User: My target is a carrier domain-containing protein from Actinomycetes, possibly just one domain of it. The site is a helix and the loop that follows, and my binder is an antibody Fv.

Target: MGTTTDPRSRIAALVSEATGGEVSAVDVLGGGSLMALGVDSLGLLRLVDALELEYGVEVELTAPGQRLDTVDDLVAIVARG

Starting design: VH: QVQLQESGPGLVKPSETLSLTCTVSGFSRGLGIWHWVRQAPGKGLEWLGVILNIDDAHYNTPFTSRLTISVDTSKNQFSLKLSSVTAADTAVYYCARQFQGTFDHWGQGTLVTVSS VL: EIVLTQSPDFQSVTPKEKVTITCRASQSVDIWFHWYQQKPDQSPKLLIKHTSESASGIPSRFSGSGSGTDFTLTINSLEAEDAATYYCQQSESVFLTFGQGTKLEIK

Predicted structure:
């Protein structure tokens, strides 16, 4: 099950949801660092689960934080499948 | 397909450090979200902790002072060290992969006995 | 900590019968609720994910249902090979927890 209307906006919403709303989707869409916006490692874990469920992909965490730094990094991960 | 295998000494003396390695092979696309779970003889499953990347691990509360989980990406391995063990730490130890919130792949498990 | 409480702890069952196992969570876990089967001397195996979705290769006699805090695993027409211990698990929290287990034995 997934949505394809606007993946950048949808992924920004998933980031916000993973933080319980502490980080707003609007701020995520600005393209800045997720860590700087306040996404911590627990939020990252929830985000990875959500992305994998929504888009049916496997997310690889091979380096500390760098691969998942911005919303556009996440869009690229989802697009790579 | 992803395969996980635990390895390490099966016998550890009290007060020493239990040390295990999980080797990941198969269809893995690198390191993901990896867990250690244990099961004392005749008991239920007990979650120990997770490692998200090289420097980011989280531990179940009773283990925070004794447990270290680390990863070696060059060998596709992650490890567990549990210090100051007692007989209560005797268990089968499993490593597992988290995918979509589930443990979809588990190692075969390795029995570690803590005894003099 | 989210506590999962299974019922029953143990059940002796006859082949071909319907079996239900329940699990109650101490707070809502949304869809992040799963069931595992563990046969003697084996690793646990994912059975049902996300409340009601069968994992790959799982026989259709296994089904899951529930919402919020109350969840049920159902085995329609039990087979002898289903003798095992069943665990519920939540992944709503990054600090994962399992239920205490339900052991099924064949009469």
């Amino acid at each position: 099950m997934g949505t394809t209307t606007d993946p950048r906006s949808r992924i920004a919403a998933l980031v916000s949801e993973a933080t319980g709303g502490e980080v707003s989707a609007v701020d995520v869409l600005g393209g800045g660092s997720l860590m700087a916006l306040g996404v911590d490692s627990l939020g990252l874990l929830r985000l990875v689960d959500a992305l994998e469920l929504e888009y049916g992909v496997e997310v690889e965490l091979t380096a500390p934080g760098q691969r998942l730094d911005t919303v556009d990094d996440l869009v690229a991960i989802v697009a790579r499948g | 397909q992803v395969q996980l295998q635990e390895s390490g000494p099966g016998l550890v003396k009290p007060s020493e450090t239990l040390s295990l390695t999980c080797t990941v092979s198969g269809f893995s696309r690198g390191l993901g979200i990896w867990h250690w779970v244990r099961q004392a003889p005749g008991k239920g499953l007990e979650w120990l902790g997770v490692i998200l990347n090289i420097d980011d691990a989280h531990y179940n509360t009773p283990f925070t002072s004794r447990l270290t989980i680390s990863v070696d990406t060059s060998k596709n391995q992650f490890s567990l060290k549990l210090s100051s063990v007692t007989a209560a730490d005797t268990a089968v130890y499993y490593c597992a992969r988290q995918f979509q919130g589930t443990f979809d792949h588990w190692g075969q498990g390795t029995l570690v006995t803590v005894s003099s | 900590e989210i506590v999962l409480t299974q019922s029953p702890d143990f059940q002796s069952v006859t082949p071909k019968e319907k079996v239900t196992i329940t699990c109650r969570a101490s707070q809502s876990v949304d869809i992040w609720f799963h069931w595992y089967q563990q046969k003697p001397d084996q690793s646990p195996k994912l059975l049902i994910k996300h409340t009601s979705e069968s994992a790959s290769g799982i026989p259709s006699r296994f089904s899951g249902s529930g919402s919020g805090t109350d969840f049920t695993l159902t085995i329609n027409s039990l087979e002898a090979e289903d003798a095992a211990t069943y665990y519920c698990q939540q992944s709503e929290s990054v600090f994962l927890t399992f239920g205490q287990g339900t052991k099924l034995e064949i009469k």

How do they meet?

Reply: Every structure and binding effect here is computed rather than measured. Numbering is sequential along each chain; binder residues are marked VH or VL, and unmarked ones are the target's.

VH Ile33, VH Leu52, VL Val94 and VL Trp32 cover the helix's hydrophobic Leu42, Leu45, Val48 and Leu53. CDR-H3 makes polar contacts with the acidic Asp49, Glu52 and Glu58, while CDR-H1 lies along the loop near Glu60 and Leu61.

User: What verdict would you give VH L52I with VL F95L in the first round?

Reply: Neutral; predicted binding is about flat. In CDR-H2, VH Leu52 rests against Ser41 and Leu45, and isoleucine shifts to Leu44 and Leu45. VL position 95 has no stable target contact either way. Some packing appears elsewhere, but VH Gln98 loses its hydrogen bond to Asp49. Neither mutation is kept.

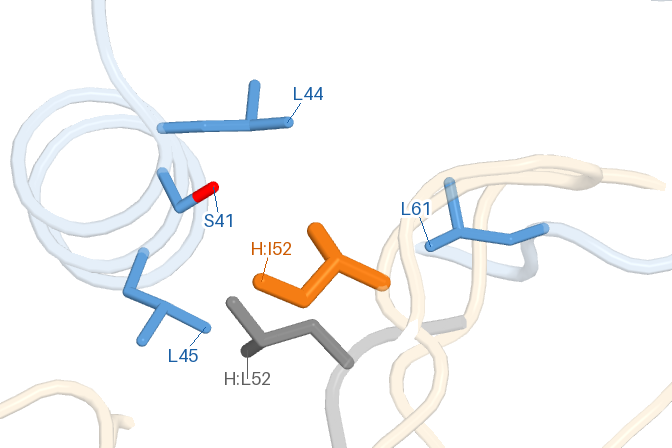
VH L52I, with the old side chain gray, the new one orange, and target Ser41, Leu44, Leu45 and Leu61 blue. Dashes in these pictures mark polar contacts in a single prediction; only those that persist from model to model count as bonds in the text.

User: Tell me whether the VH R29S variant gains or loses affinity.

Reply: Neither; predicted affinity is essentially unchanged. VH Arg29 in CDR-H1 lies against Glu60 and hydrogen-bonds to the Gly81 backbone, whereas the short serine only grazes Glu60. Those contacts seem to add little, though the arginine stays.

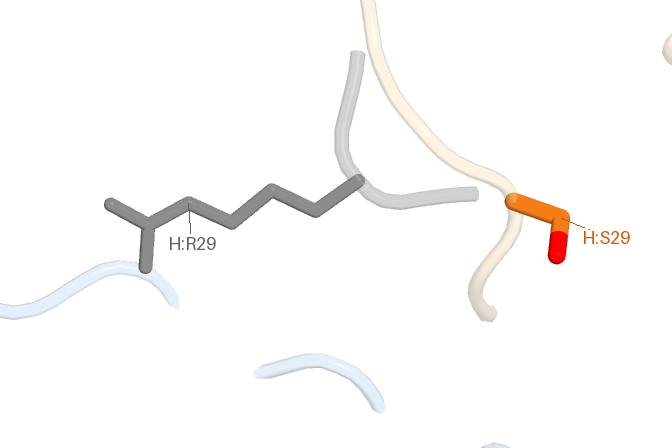
VH R29S, with the old binder laid onto the new pose and no target residue close enough to draw.

User: Explain briefly how VH I33L changes binding.

Reply: It leaves modelled binding much as it is. VH Ile33 in CDR-H1 touches Leu45 and Val48, and leucine keeps both while reaching Leu61. This hydrophobic patch apparently accepts either isomer, and the starting design stands.

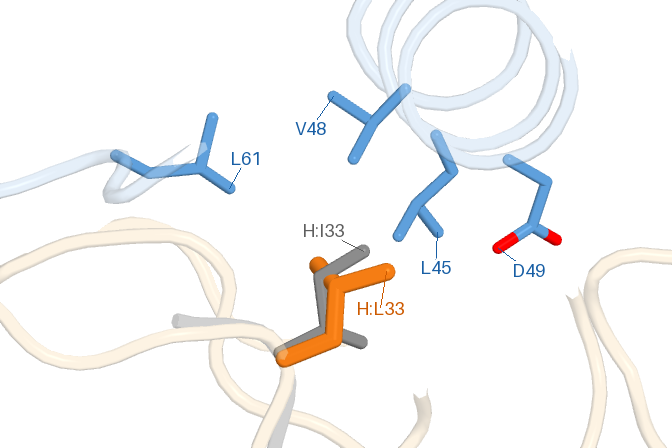
VH I33L beside target Leu45, Val48, Asp49 and Leu61.

User: Does VH L31F with VH F99M bind less or more avidly than the best design so far?

Reply: Less avidly, by prediction. Beforehand, VH Leu31 shares a backbone hydrogen bond with Leu61, and VH Phe99 in CDR-H3 lies across Glu52 and Glu58. The variant cannot be placed reliably, so contacts don't explain the loss or single out either mutation. Both are dropped.

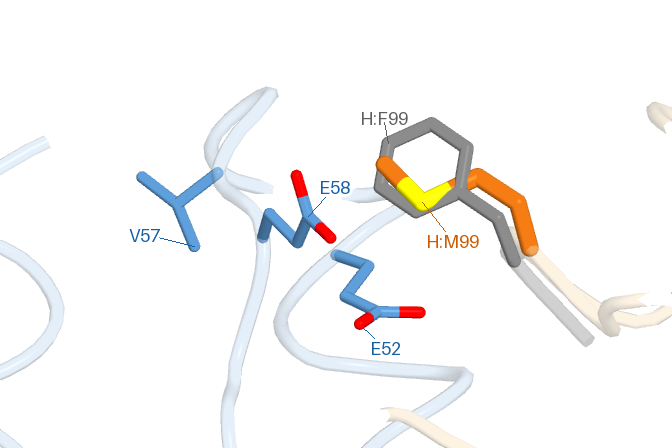
VH F99M beside target Glu52, Val57 and Glu58.

User: Does VH H58L outperform the best design so far?

Reply: No, they are predicted to perform alike. VH His58 in CDR-H2 hydrogen-bonds to Ser41. Leucine cannot, and it only brushes Leu42 and Leu45, which suggests that the bond is dispensable. With nothing gained, histidine stays.

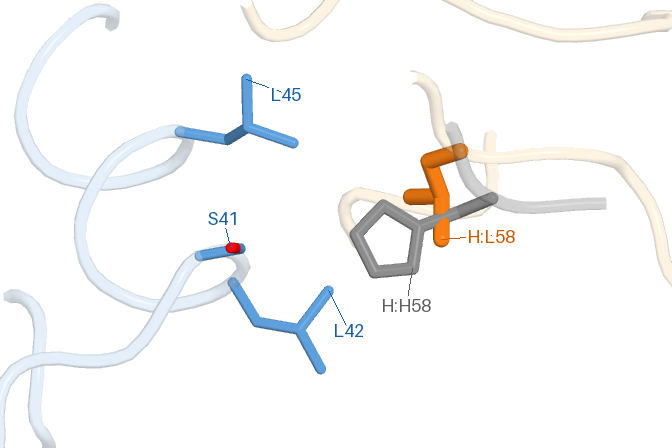
VH H58L near target Ser41, Leu42 and Leu45.

User: Can you tell me whether VL V94F improves or worsens binding?

Reply: Neither; it looks neutral in the predictions. At this CDR-L3 position, valine and phenylalanine both cover Leu42 and Leu45. VH Leu52 also picks up Leu61, but the larger ring brings no clear advantage and is not kept.

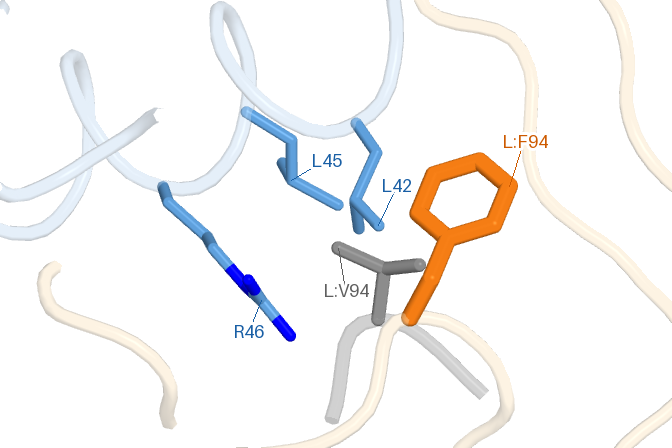
VL V94F near target Leu42, Leu45 and Arg46.

User: What is your verdict on VL S93E?

Reply: Neutral; computed binding is about level. Neither serine nor glutamate holds a lasting target contact from this CDR-L3 position, so the added charge seems to find no partner. VH Phe27 gains contact with Glu60, but the start remains the best design so far.

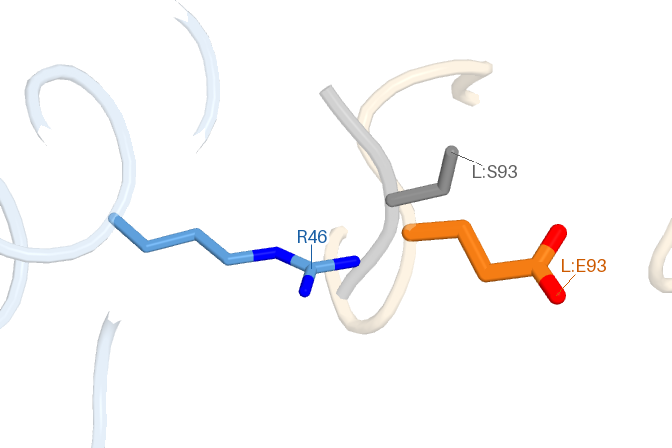
VL S93E shown with target Arg46.

User: Does VH L31Y with VH Q100Y gain or lose affinity?

Reply: It loses predicted affinity and is set aside. VH Leu31 normally bonds to the Leu61 backbone, while VH Gln100 hydrogen-bonds with Glu52 and nestles against it and Leu53. Bulky tyrosines might disturb either arrangement, but the variant's pose is too uncertain to tell.

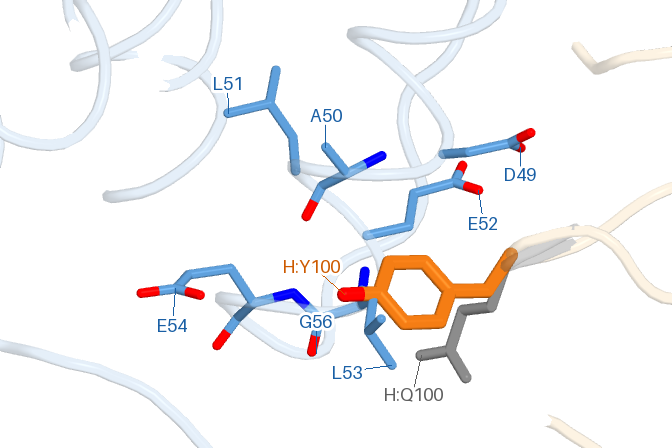
VH Q100Y, with the variant laid onto the earlier design's pose, near target Asp49, Glu52 and Leu53.

User: How does VL H50V change binding?

Reply: It boosts predicted binding. VL His50 in CDR-L2 hardly reaches Leu53, whereas valine packs against it, and VH Leu52 gains contact with Leu61. A compact nonpolar side chain plausibly suits the target's leucine better than a polar ring does. VL H50V is carried forward.

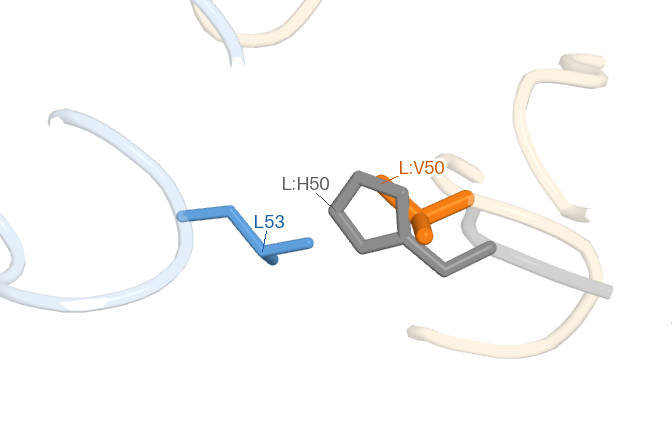
VL H50V beside target Leu53.

User: On that background, does VH L52I alone bind less or more avidly?

Reply: About equally avidly, as modelled. Isoleucine keeps leucine's contacts with Leu45 and Leu61 but gives up Ser41, while VH His58 gains Leu42. As in the first round, the swap seems merely to rearrange packing, and it is not kept.

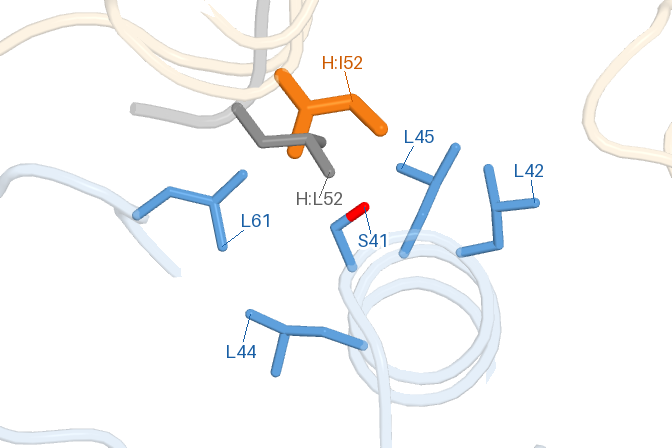
VH L52I among target Ser41, Leu42, Leu44, Leu45 and Leu61.

User: Does VH R29G with VH G101E outperform the best design so far?

Reply: No, it is predicted to underperform badly and is dropped. VH Arg29 now only skims Glu60, Ala63 and Pro64, while the VH Gly101 backbone hydrogen-bonds to Asp49. A glutamate beside that aspartate could be repelled, but with two mutations and no dependable pose, this remains a guess.

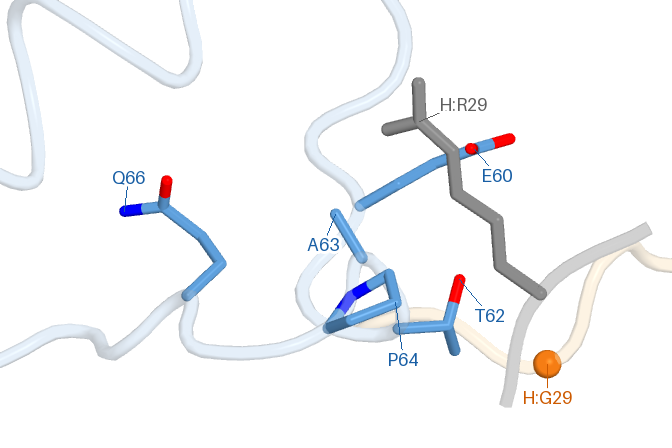
VH R29G near target Glu60, Thr62, Ala63 and Pro64.

User: Does VH I33Q with VH N53D improve or worsen binding?

Reply: It greatly worsens predicted binding, so neither is kept. VH Ile33 sits on Leu45, Val48 and Leu61, and VH Asn53 in CDR-H2 lightly touches Thr62. The variant has no trustworthy pose. Polar glutamine on a hydrophobic patch could be costly, as could more negative charge near an acidic site.

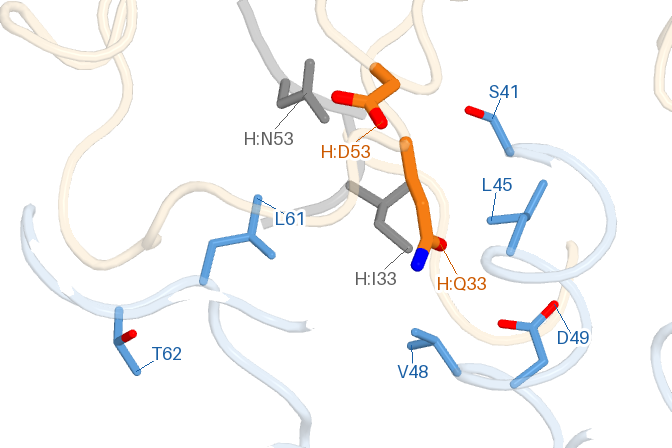
VH I33Q and VH N53D near target Leu45, Val48, Leu61 and Thr62.

User: What verdict would you give VH G32I?

Reply: Favourable; predicted binding goes up. VH Gly32 in CDR-H1 only grazes Glu60 and Thr62, while isoleucine settles against Glu60, Leu61 and Leu68. The added hydrophobic surface apparently outweighs two losses: the VH Leu31 backbone bond to Thr62 and the VH Leu52 contact with Leu61. VH G32I joins VL H50V.

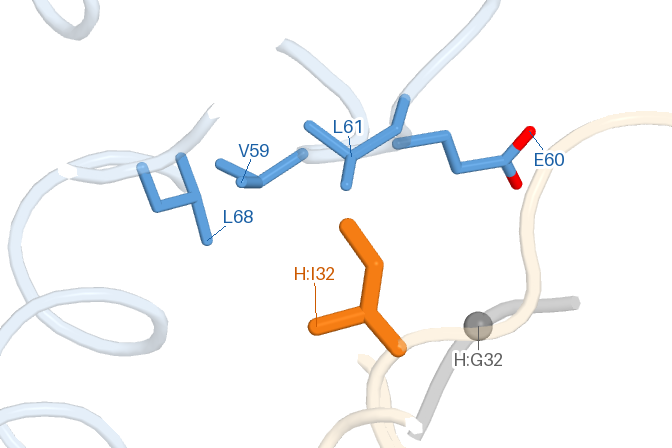
VH G32I beside target Val59, Glu60, Leu61 and Leu68.

User: Tell me whether VH Q98Y gains or loses affinity.

Reply: It loses a great deal of predicted affinity. Tyrosine hydrogen-bonds to Asp49, as VH Gln98 does, and adds packing against Leu45. However, VH Ile32 loses Leu61, VH Ile33 loses Val48, and the VH Gln100 backbone loses its bond to Glu52. The ring may wedge the surrounding interface apart, and glutamine stays.

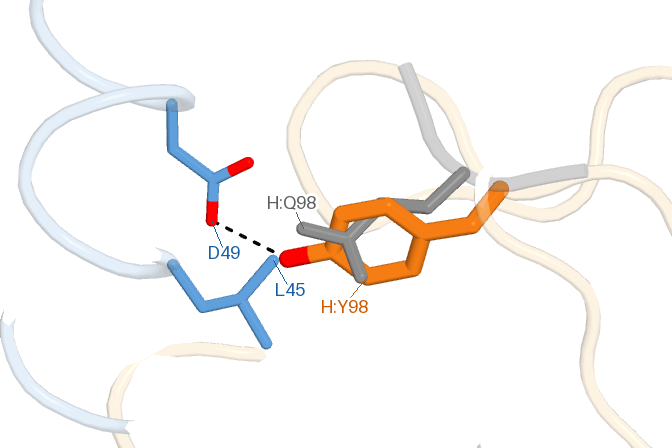
VH Q98Y beside target Leu45 and Asp49.

User: Explain how VH L31F with VH G101A changes binding.

Reply: The pair boosts predicted binding, and both are kept. VH Leu31 has no stable target contact by now, and phenylalanine just brushes Val59 and Glu60. VH Ala101 preserves glycine's backbone bond to Asp49 and adds packing there, while VL Val94 loses Leu42. The methyl group may fill a small gap, but neither mutation is tried alone, so the credit belongs to the pair.

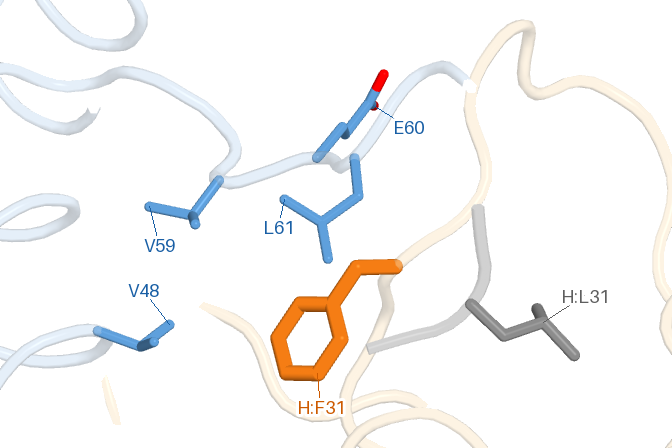
VH L31F near target Val48, Val59, Glu60 and Leu61.

User: Does VL V50A with VL S91D bind less or more avidly?

Reply: Far less avidly, by prediction, and both are dropped. In the best design so far, VL Val50 only just reaches Leu53, and VL Ser91 in CDR-L3 has no consistent contact. The variant's placement is unreliable, so contacts leave the loss unexplained. A new negative charge near Asp49 is one possible cause.

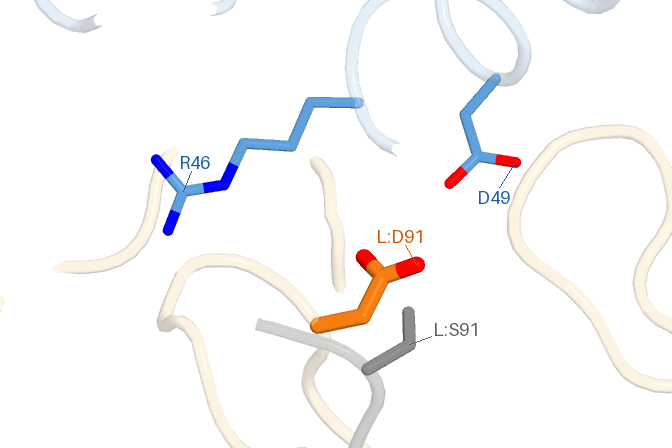
VL S91D shown with target Arg46 and Asp49.

User: Does VH Q100L outperform the best design so far?

Reply: No, it is expected to underperform by a wide margin. VH Gln100 lies against Glu52 and Leu53, bonding to Glu52 through both backbone and side chain. Leucine yields no convincing pose. It lacks the amide that bonds to the Glu52 backbone, which may explain the drop, and glutamine is retained.

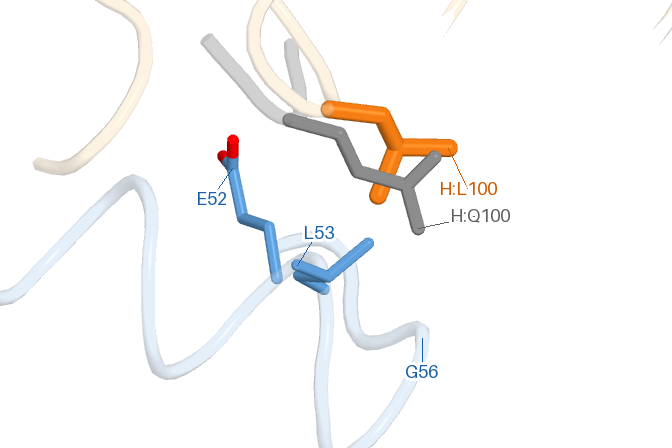
VH Q100L near target Glu52, Leu53 and Gly56.

User: Can you tell me whether VH F99R improves or worsens binding?

Reply: It sharply worsens predicted binding and is rejected. VH Phe99 spreads across Glu52, Val57 and Glu58. Arginine forms salt bridges with both glutamates and bonds to the Val59 backbone, but packs only against Glu58. Although VL Val94 regains Leu42, VH Arg97 loses its own bridge to Glu58 and VH Leu52 loses Ser41. The two arginines may compete, and the new charge pairs apparently cannot replace the ring's packing.

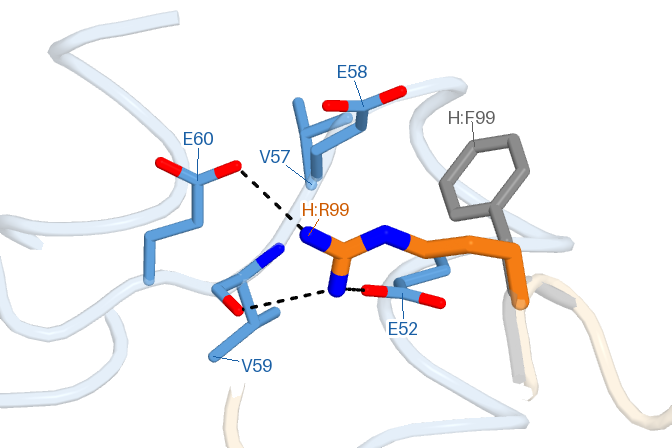
VH F99R among target Glu52, Val57, Glu58 and Val59.

User: Which design is best overall?

Reply: The one carrying VH L31F, VH G32I, VH G101A and VL H50V. It is predicted to bind far better than the start, with moderate confidence in its modelled interface.

Final design: VH: QVQLQESGPGLVKPSETLSLTCTVSGFSRGFIIWHWVRQAPGKGLEWLGVILNIDDAHYNTPFTSRLTISVDTSKNQFSLKLSSVTAADTAVYYCARQFQATFDHWGQGTLVTVSS VL: EIVLTQSPDFQSVTPKEKVTITCRASQSVDIWFHWYQQKPDQSPKLLIKVTSESASGIPSRFSGSGSGTDFTLTINSLEAEDAATYYCQQSESVFLTFGQGTKLEIK

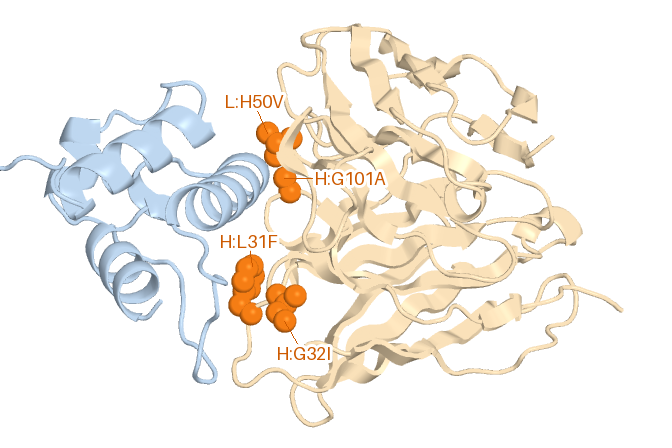
The final complex, with the target pale blue, the binder pale orange and side chains that differ from the start as orange spheres.

User: What does this target want from a binder?

Reply: The predictions favour a closely fitted CDR-H3 against the acidic residues: VH Arg97 pairing with Glu58, VH Gln98 bonding to Asp49, aromatic VH Phe99 over Glu52, Val57 and Glu58, VH Gln100 bonding to Glu52, and a small VH residue 101 against Asp49.

Around that, they favour hydrophobic side chains. VH positions 33 and 52 and VL position 94 cover Leu45 and tolerate the nonpolar swaps tried. Isoleucine at VH 32 and valine at VL 50 each help, though their packing is not steady in the final model. Phenylalanine at VH 31 and alanine at VH 101 are supported only together.

The predictions argue against tyrosine's bulk at VH 98, arginine at VH 99 and leucine at VH 100. Less firmly, since these come from paired mutations, they discourage a polar residue at VH 33 and added acidic residues facing this already acidic site.